Scientist: The target is a lipoprotein, or possibly one domain of it: MRVWLGASLMGLLAGCSLPTALAPGKPNVSEITSKTPKDYAQCVLPAWQRETSRTTQTDISNGYRITAPGSLASDEIVEVVKSKNGSLVSLYQGTPWAKSGSLKKVVQDCL

The starting antibody Fv, numbered sequentially along each chain, is: VH: EVQLVESGGGLVQPGGSLRLSCAASGYTFTDYYMHWVRQAPGKGLEWIGGIDIERDLAIFSPKFKGRFTISADTSKNTAYLQMNSLRAEDTAVYYCARNDDETGMDYWGQGTLVTVSS VL: DIQMTQSPSSLSASVGDRVTITCRASSSIPSDHLHWYQQKPGKAPKLLIYSASTLYSGVPSRFSGSRSGTDFTLTISSLQPEDFATYYCQQLTAIATFGQGTKVEIK

Backbone model:
Amino acid sequence: MRVWLGASLMGLLAGCSLPTALAPGKPNVSEITSKTPKDYAQCVLPAWQRETSRTTQTDISNGYRITAPGSLASDEIVEVVKSKNGSLVSLYQGTPWAKSGSLKKVVQDCL
Amino acid sequence: EVQLVESGGGLVQPGGSLRLSCAASGYTFTDYYMHWVRQAPGKGLEWIGGIDIERDLAIFSPKFKGRFTISADTSKNTAYLQMNSLRAEDTAVYYCARNDDETGMDYWGQGTLVTVSS
Amino acid sequence: DIQMTQSPSSLSASVGDRVTITCRASSSIPSDHLHWYQQKPGKAPKLLIYSASTLYSGVPSRFSGSRSGTDFTLTISSLQPEDFATYYCQQLTAIATFGQGTKVEIK
């Protein structure tokens, strides 16, 4: 029988039953929009806040990060940053069994 | 024709160990997550933990950390719950249940009874 | 983490009555993560509604789910004898939590 060694995304704990944190992986959505980062974020933020009112927006280099808080660092995060051909939108959904389809649909609809 | 069948329940003394199995059939085992949920007699449902079978990554309720582990064997289409240092309050029916990214737990096994008593 | 407070713990109603069960999340969550289950004595739970308001396959249309802020509601528009059961809400994120359950008894 394989001893549970589970992949730790941020740290290493031999025999660990729970990872200490989930690291950002490959984005679930990676798309270019013709909208500015500001216009894109203004489309997403209210819609995400209707689903989870603790959703926040913070400034990042050349754009914005919108965060819907989750449990055990399983936040859902969309970043929109200025790019050569418009704005790059990246959605991260790290939750193993409970990715939000409605939050993802907003990200796609706002493109 | 999706079926989940738990086995391995029974009577065990306090401090003992027990391994439960959840045999899955009728679907592609690695396409779904598997969870363990228990129910003490006359009580509500309590989530123990789940496993992302494809990633081999388990997450547990903090209540059970250190005593219970979850694993899966993709060659047998079977998930496992290893329970150690059992106590009387662990007496319950233990269910396995699957889910995908879009729904709740859509299929459940019939449950297997674990009784912890001297 | 996120606690689900379900109310009432039990209720009695007559066939044909409208029944409402409420589940409150301790903080706001996406509707995608809120599910409802029905459990009859001696049986495994069955998925009833997923993502707050979507009926699972084969579930009668008298069942519905809705959301107002952190309050999620299961409604049975016209109670039938086969609806005698215990109902659970569940938030399913990285750490899943069930409500305490609501036992629905037929008068």

Colleague: All structures and changes in binding here are predictions, not measurements.

Scientist: What do light S28A and I95S do?

Colleague: They give a predicted loss. In the parent sequence, light S28 hydrogen-bonds to the backbone of target E51 and S53, and light I95 lies against target L72. Alanine lacks the hydroxyl and serine offers little hydrophobic surface, so either could matter, but the design has no reliable pose to check.

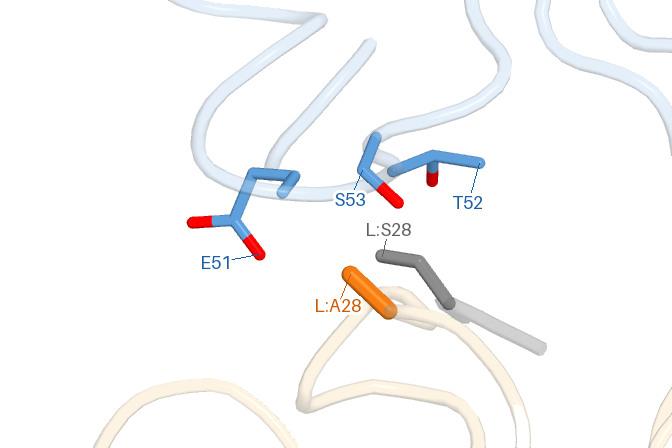
Light S28A by target E51, T52 and S53, with the old side chain gray, the new orange and the target blue. Dashes in these pictures mark polar contacts in a single prediction; a bond that most other predictions lack is treated as absent in the text.

Scientist: And heavy Y33V with light L92E?

Colleague: That pair is computed to be unfavorable, with an uncertain pose. Both original residues touch target W97, and heavy Y33 also bonds to the target P96 backbone. Putting a charged glutamate beside the tryptophan ring may be costly.

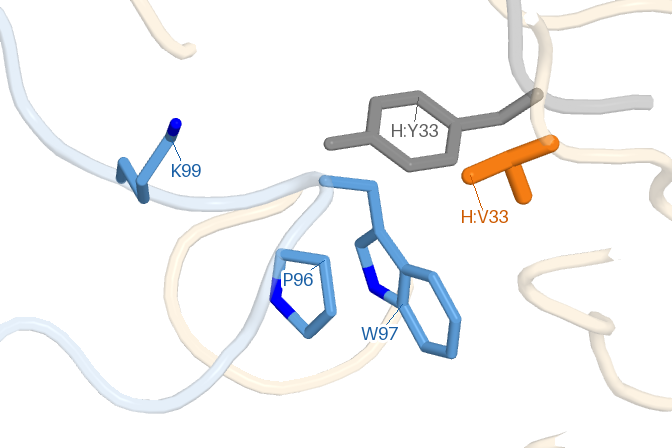
Heavy Y33V near target P96, W97 and K99.

Scientist: What about heavy A58Q with light T93S and I95Y?

Colleague: A predicted loss, without a dependable structure. Heavy A58 is peripheral, whereas light T93 and I95 both hydrogen-bond to target S71. A tyrosine might fit poorly against neighboring target L72.

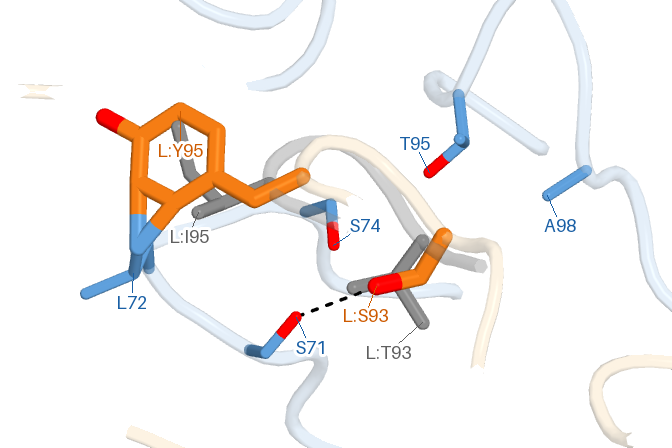
Light T93S and I95Y near target S71, L72 and S74.

Scientist: Suppose we make heavy I51W and light D32L.

Colleague: The design is computed to be unfavorable and cannot be placed confidently. Light D32 hydrogen-bonds to target S100 and S102, which a leucine side chain cannot do, though it would remove a like charge near target E51. Heavy I51 only grazes target W97.

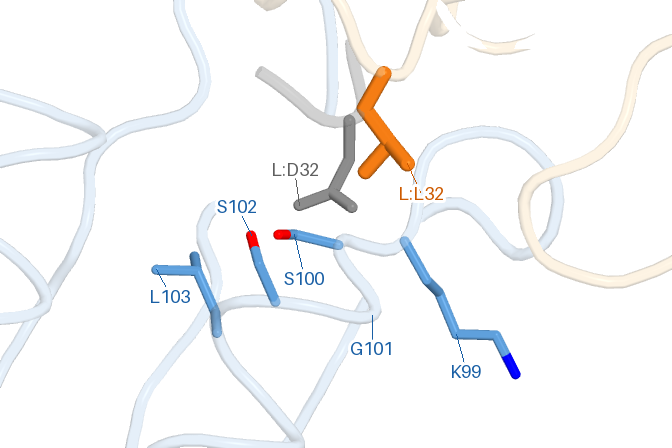
Light D32L near target S100, S102 and L103.

Scientist: How do light P30R and H33W fare?

Colleague: They bring a predicted loss. Light P30 nestles against target T52, S100 and L103, and light H33 bonds to the target A98 backbone. Larger residues may crowd this patch, though the new arrangement is unresolved.

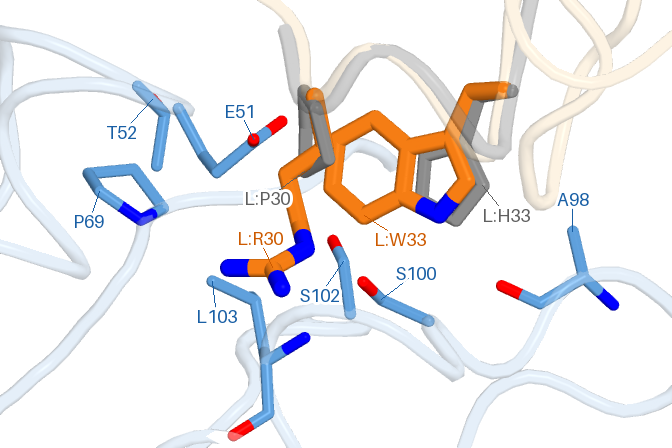
Light P30R and H33W, overlaid on the parent's pose, near target T52, A98 and S100.

Scientist: What happens with heavy D52N, light I29F and light S31H?

Colleague: A large predicted gain, and this becomes the parent sequence. Light H31 keeps the backbone bond to target E51 and adds another through its side chain, a suitable partner for a carboxylate. Light S28 gains bonds to target T52 and S53, and heavy R55 no longer sits near the like-charged target K99. The other two replacements make little contact, but none of the three can be credited alone.

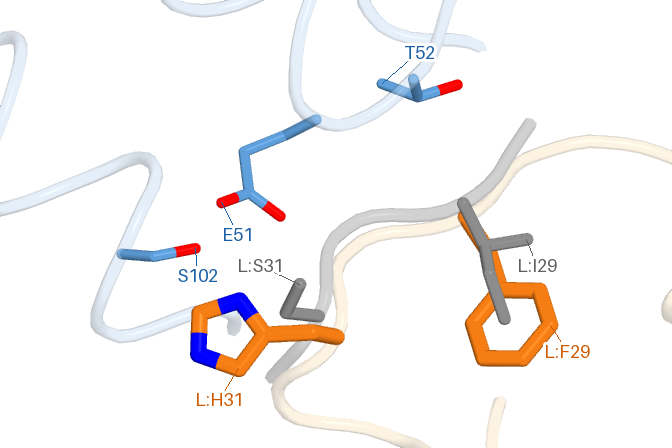
Light S31H and I29F near target E51, T52 and S102.

Scientist: Then heavy D101S, with light F29I restoring the isoleucine?

Colleague: This is computed to be strongly unfavorable, with no trustworthy pose. Serine cannot form heavy D101's salt bridge to target K99. Light F29 hardly meets the target, so contacts don't explain any part it plays.

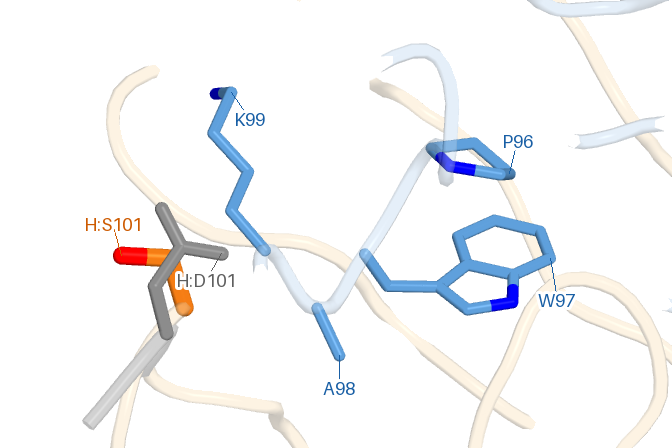
Heavy D101S near target W97, A98 and K99.

Scientist: What of heavy G50N and I51L with light I95L?

Colleague: The predicted loss is large and the placement unclear. Heavy G50 is at the edge of target W97, where there may be no room for a side chain. Leucine at light 95 also changes the shape presented to target S71 and L72.

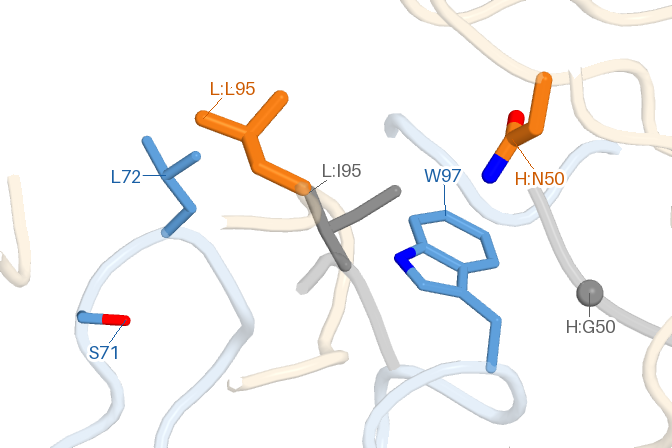
Light I95L and heavy G50N near target S71, L72 and W97.

Scientist: And heavy Y33R and I51V with light P30N?

Colleague: Together they give a large predicted loss. Heavy R33 bonds to the target W97 backbone but gives up the tyrosine's contacts with target P96. Light N30 trades packing on target S100 for a hydrogen bond, and heavy V51 stays marginal. The pose shifts and light S28 loses bonds to target T52 and S53, so the new bonds apparently don't compensate.

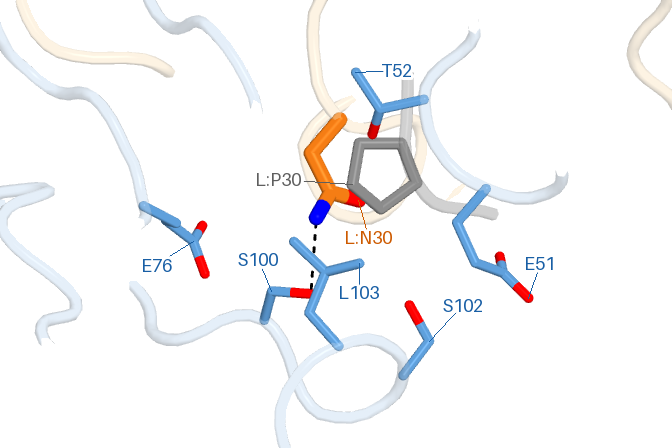
Light P30N near target T52, S100 and L103.

Scientist: How about heavy I51V with light S28Q and P30H?

Colleague: That design is computed to be very unfavorable, with no settled pose. Light S28 and P30 are compact residues fitted against target T52 and L103 respectively, and bulkier ones may disturb that fit.

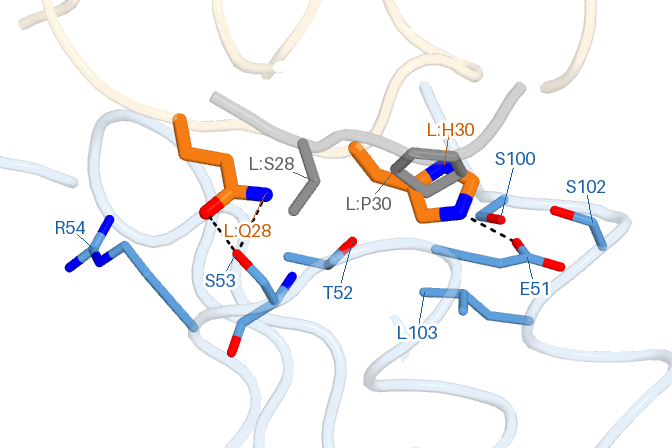
Light P30H and S28Q near target T52, S53 and L103.

Scientist: What do heavy G50S and D101Y give?

Colleague: A large predicted loss, and the geometry is uncertain. Tyrosine removes the charge paired with target K99, while serine adds bulk near target W97. Their effects cannot be separated.

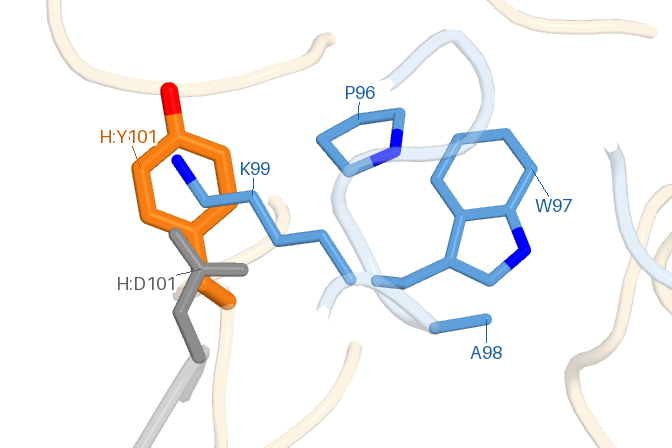
Heavy D101Y near target W97, A98 and K99.

Scientist: Consider heavy E102N with light L34F and A94L.

Colleague: These are computed to be favorable, and all three enter the parent sequence. Light A94 only brushed the target, whereas leucine packs against target L72, S74, P96 and W97, plausibly filling a largely hydrophobic gap. Heavy N102 bonds to the backbone of target K99 and G101, where glutamate had no stable contact. Light 34 makes no lasting contact either way. Heavy N52, R55 and L57 gain contacts around target G94 and P96, while heavy Y33 leaves target P96 and heavy D101 loses its salt bridge.

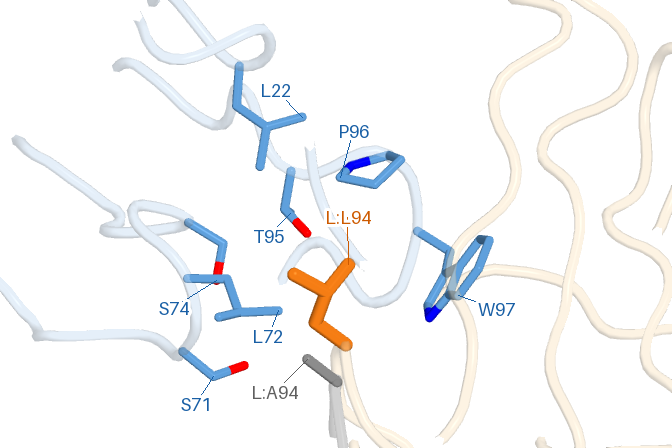
Light A94L among target L72, S74, P96 and W97.

Scientist: What follows from heavy L57I with light F29D and L94F?

Colleague: A large predicted loss, with no reliable model of the complex. Phenylalanine may be too big for the space light L94 fills. However, isoleucine could also alter heavy L57's fit on target P96, and light D29 would put an acid near target E51.

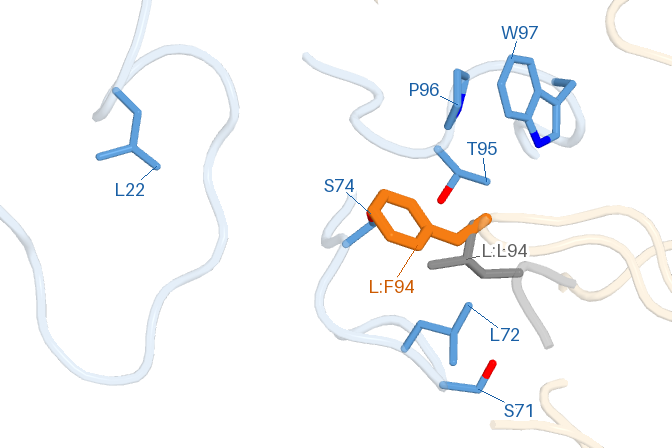
Light L94F among target L72, S74, P96 and W97.

Scientist: And light P30Y with H33D?

Colleague: The pair is computed to be strongly unfavorable and its pose is doubtful. Tyrosine may crowd target S100 and L103, and aspartate lacks the ring that light H33 rests against target A98 and S100.

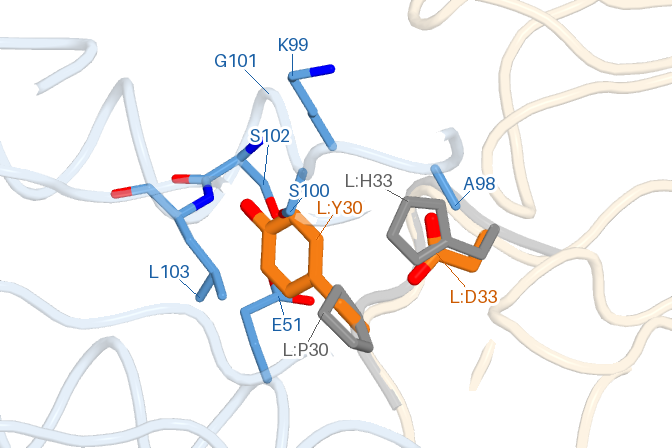
Light P30Y and H33D, overlaid on the parent's pose, near target A98, S100 and L103.

Scientist: What about heavy Y33R with heavy N102L?

Colleague: The predicted loss is large, without a confident placement. Leucine has no amide to maintain heavy N102's bonds to the backbone of target K99 and G101. Arginine also introduces a charge where tyrosine packed on target W97.

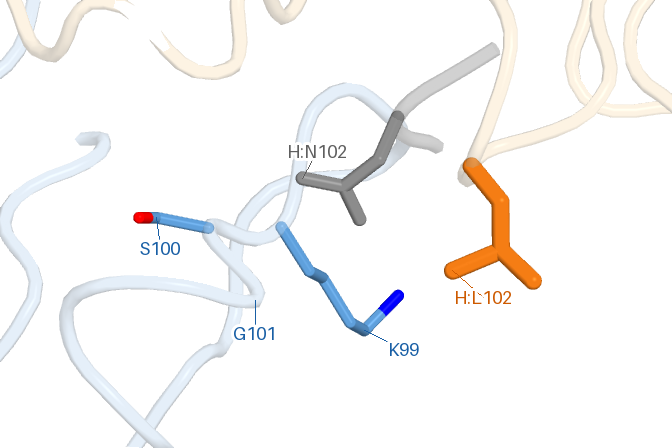
Heavy N102L, overlaid on the parent's pose, near target K99, S100 and G101.

Scientist: How does heavy Y33T with light S27E do?

Colleague: It yields a predicted gain and becomes the parent sequence. Light S27 had no persistent contact in the previous parent, while glutamate forms a salt bridge with target R54, a likely contributor. Heavy T33 still packs on target W97, so that contact needs no aromatic ring.

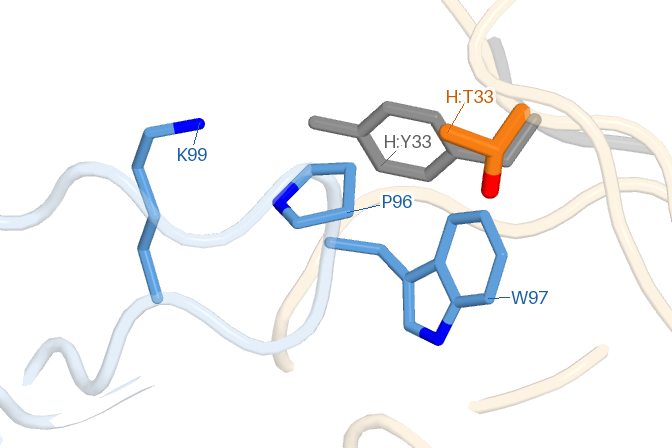
Heavy Y33T near target P96, W97 and K99.

Scientist: And heavy R55L with light S28H and L94R?

Colleague: A large predicted loss. Heavy L55 loses the arginine's bond to the target G94 backbone and its packing on target P96. Light R94 touches target A73 and S74, giving up leucine's contacts with target L72, P96 and W97. Light H28 keeps its predecessor's bonds and adds contacts, which suggests the damage lies with the other two.

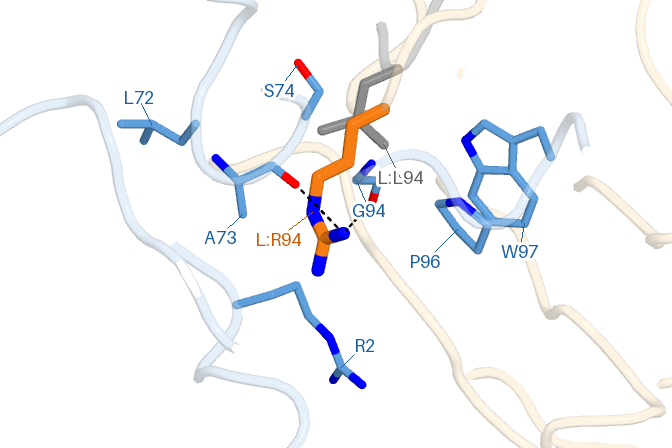
Light L94R near target L72, A73, S74, P96 and W97.

Scientist: Which design is best overall?

Colleague: The one carrying heavy Y33T, D52N and E102N with light S27E, I29F, S31H, L34F and A94L. It shows a large predicted gain over the start and a confidently modelled interface: VH: EVQLVESGGGLVQPGGSLRLSCAASGYTFTDYTMHWVRQAPGKGLEWIGGINIERDLAIFSPKFKGRFTISADTSKNTAYLQMNSLRAEDTAVYYCARNDDNTGMDYWGQGTLVTVSS VL: DIQMTQSPSSLSASVGDRVTITCRASESFPHDHFHWYQQKPGKAPKLLIYSASTLYSGVPSRFSGSRSGTDFTLTISSLQPEDFATYYCQQLTLIATFGQGTKVEIK

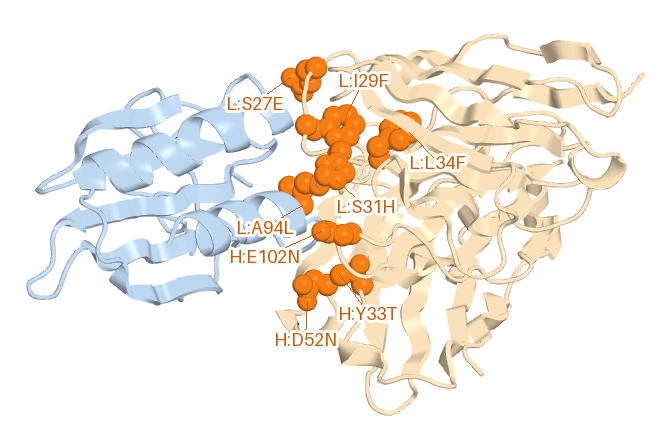
The final complex, with the target pale blue, the binder pale orange and side chains that differ from the start as orange spheres.

Scientist: So what does this target want from a binder?

Colleague: The predictions favor close packing around target P96 and W97, from heavy T33, H35, W47, L57 and I59, with a medium-sized hydrophobic residue at light 94 and isoleucine at light 95 covering target L72. They favor hydrogen bonds to the exposed target backbone from G94 to G101, supplied by heavy N52, R55, D101 and N102 and light H33. Alongside, they favor an acid at light 27 for target R54, histidine at light 31 and arginine at light 67 for target E51, and aspartate at light 32 for target S100 and S102.

Designs fare worse in the predictions when they replace light P30, add a side chain at heavy G50, strip those polar groups, or put charge at heavy 33 or light 92 or 94, beside target W97. Since every replacement comes with others, these preferences remain inferences.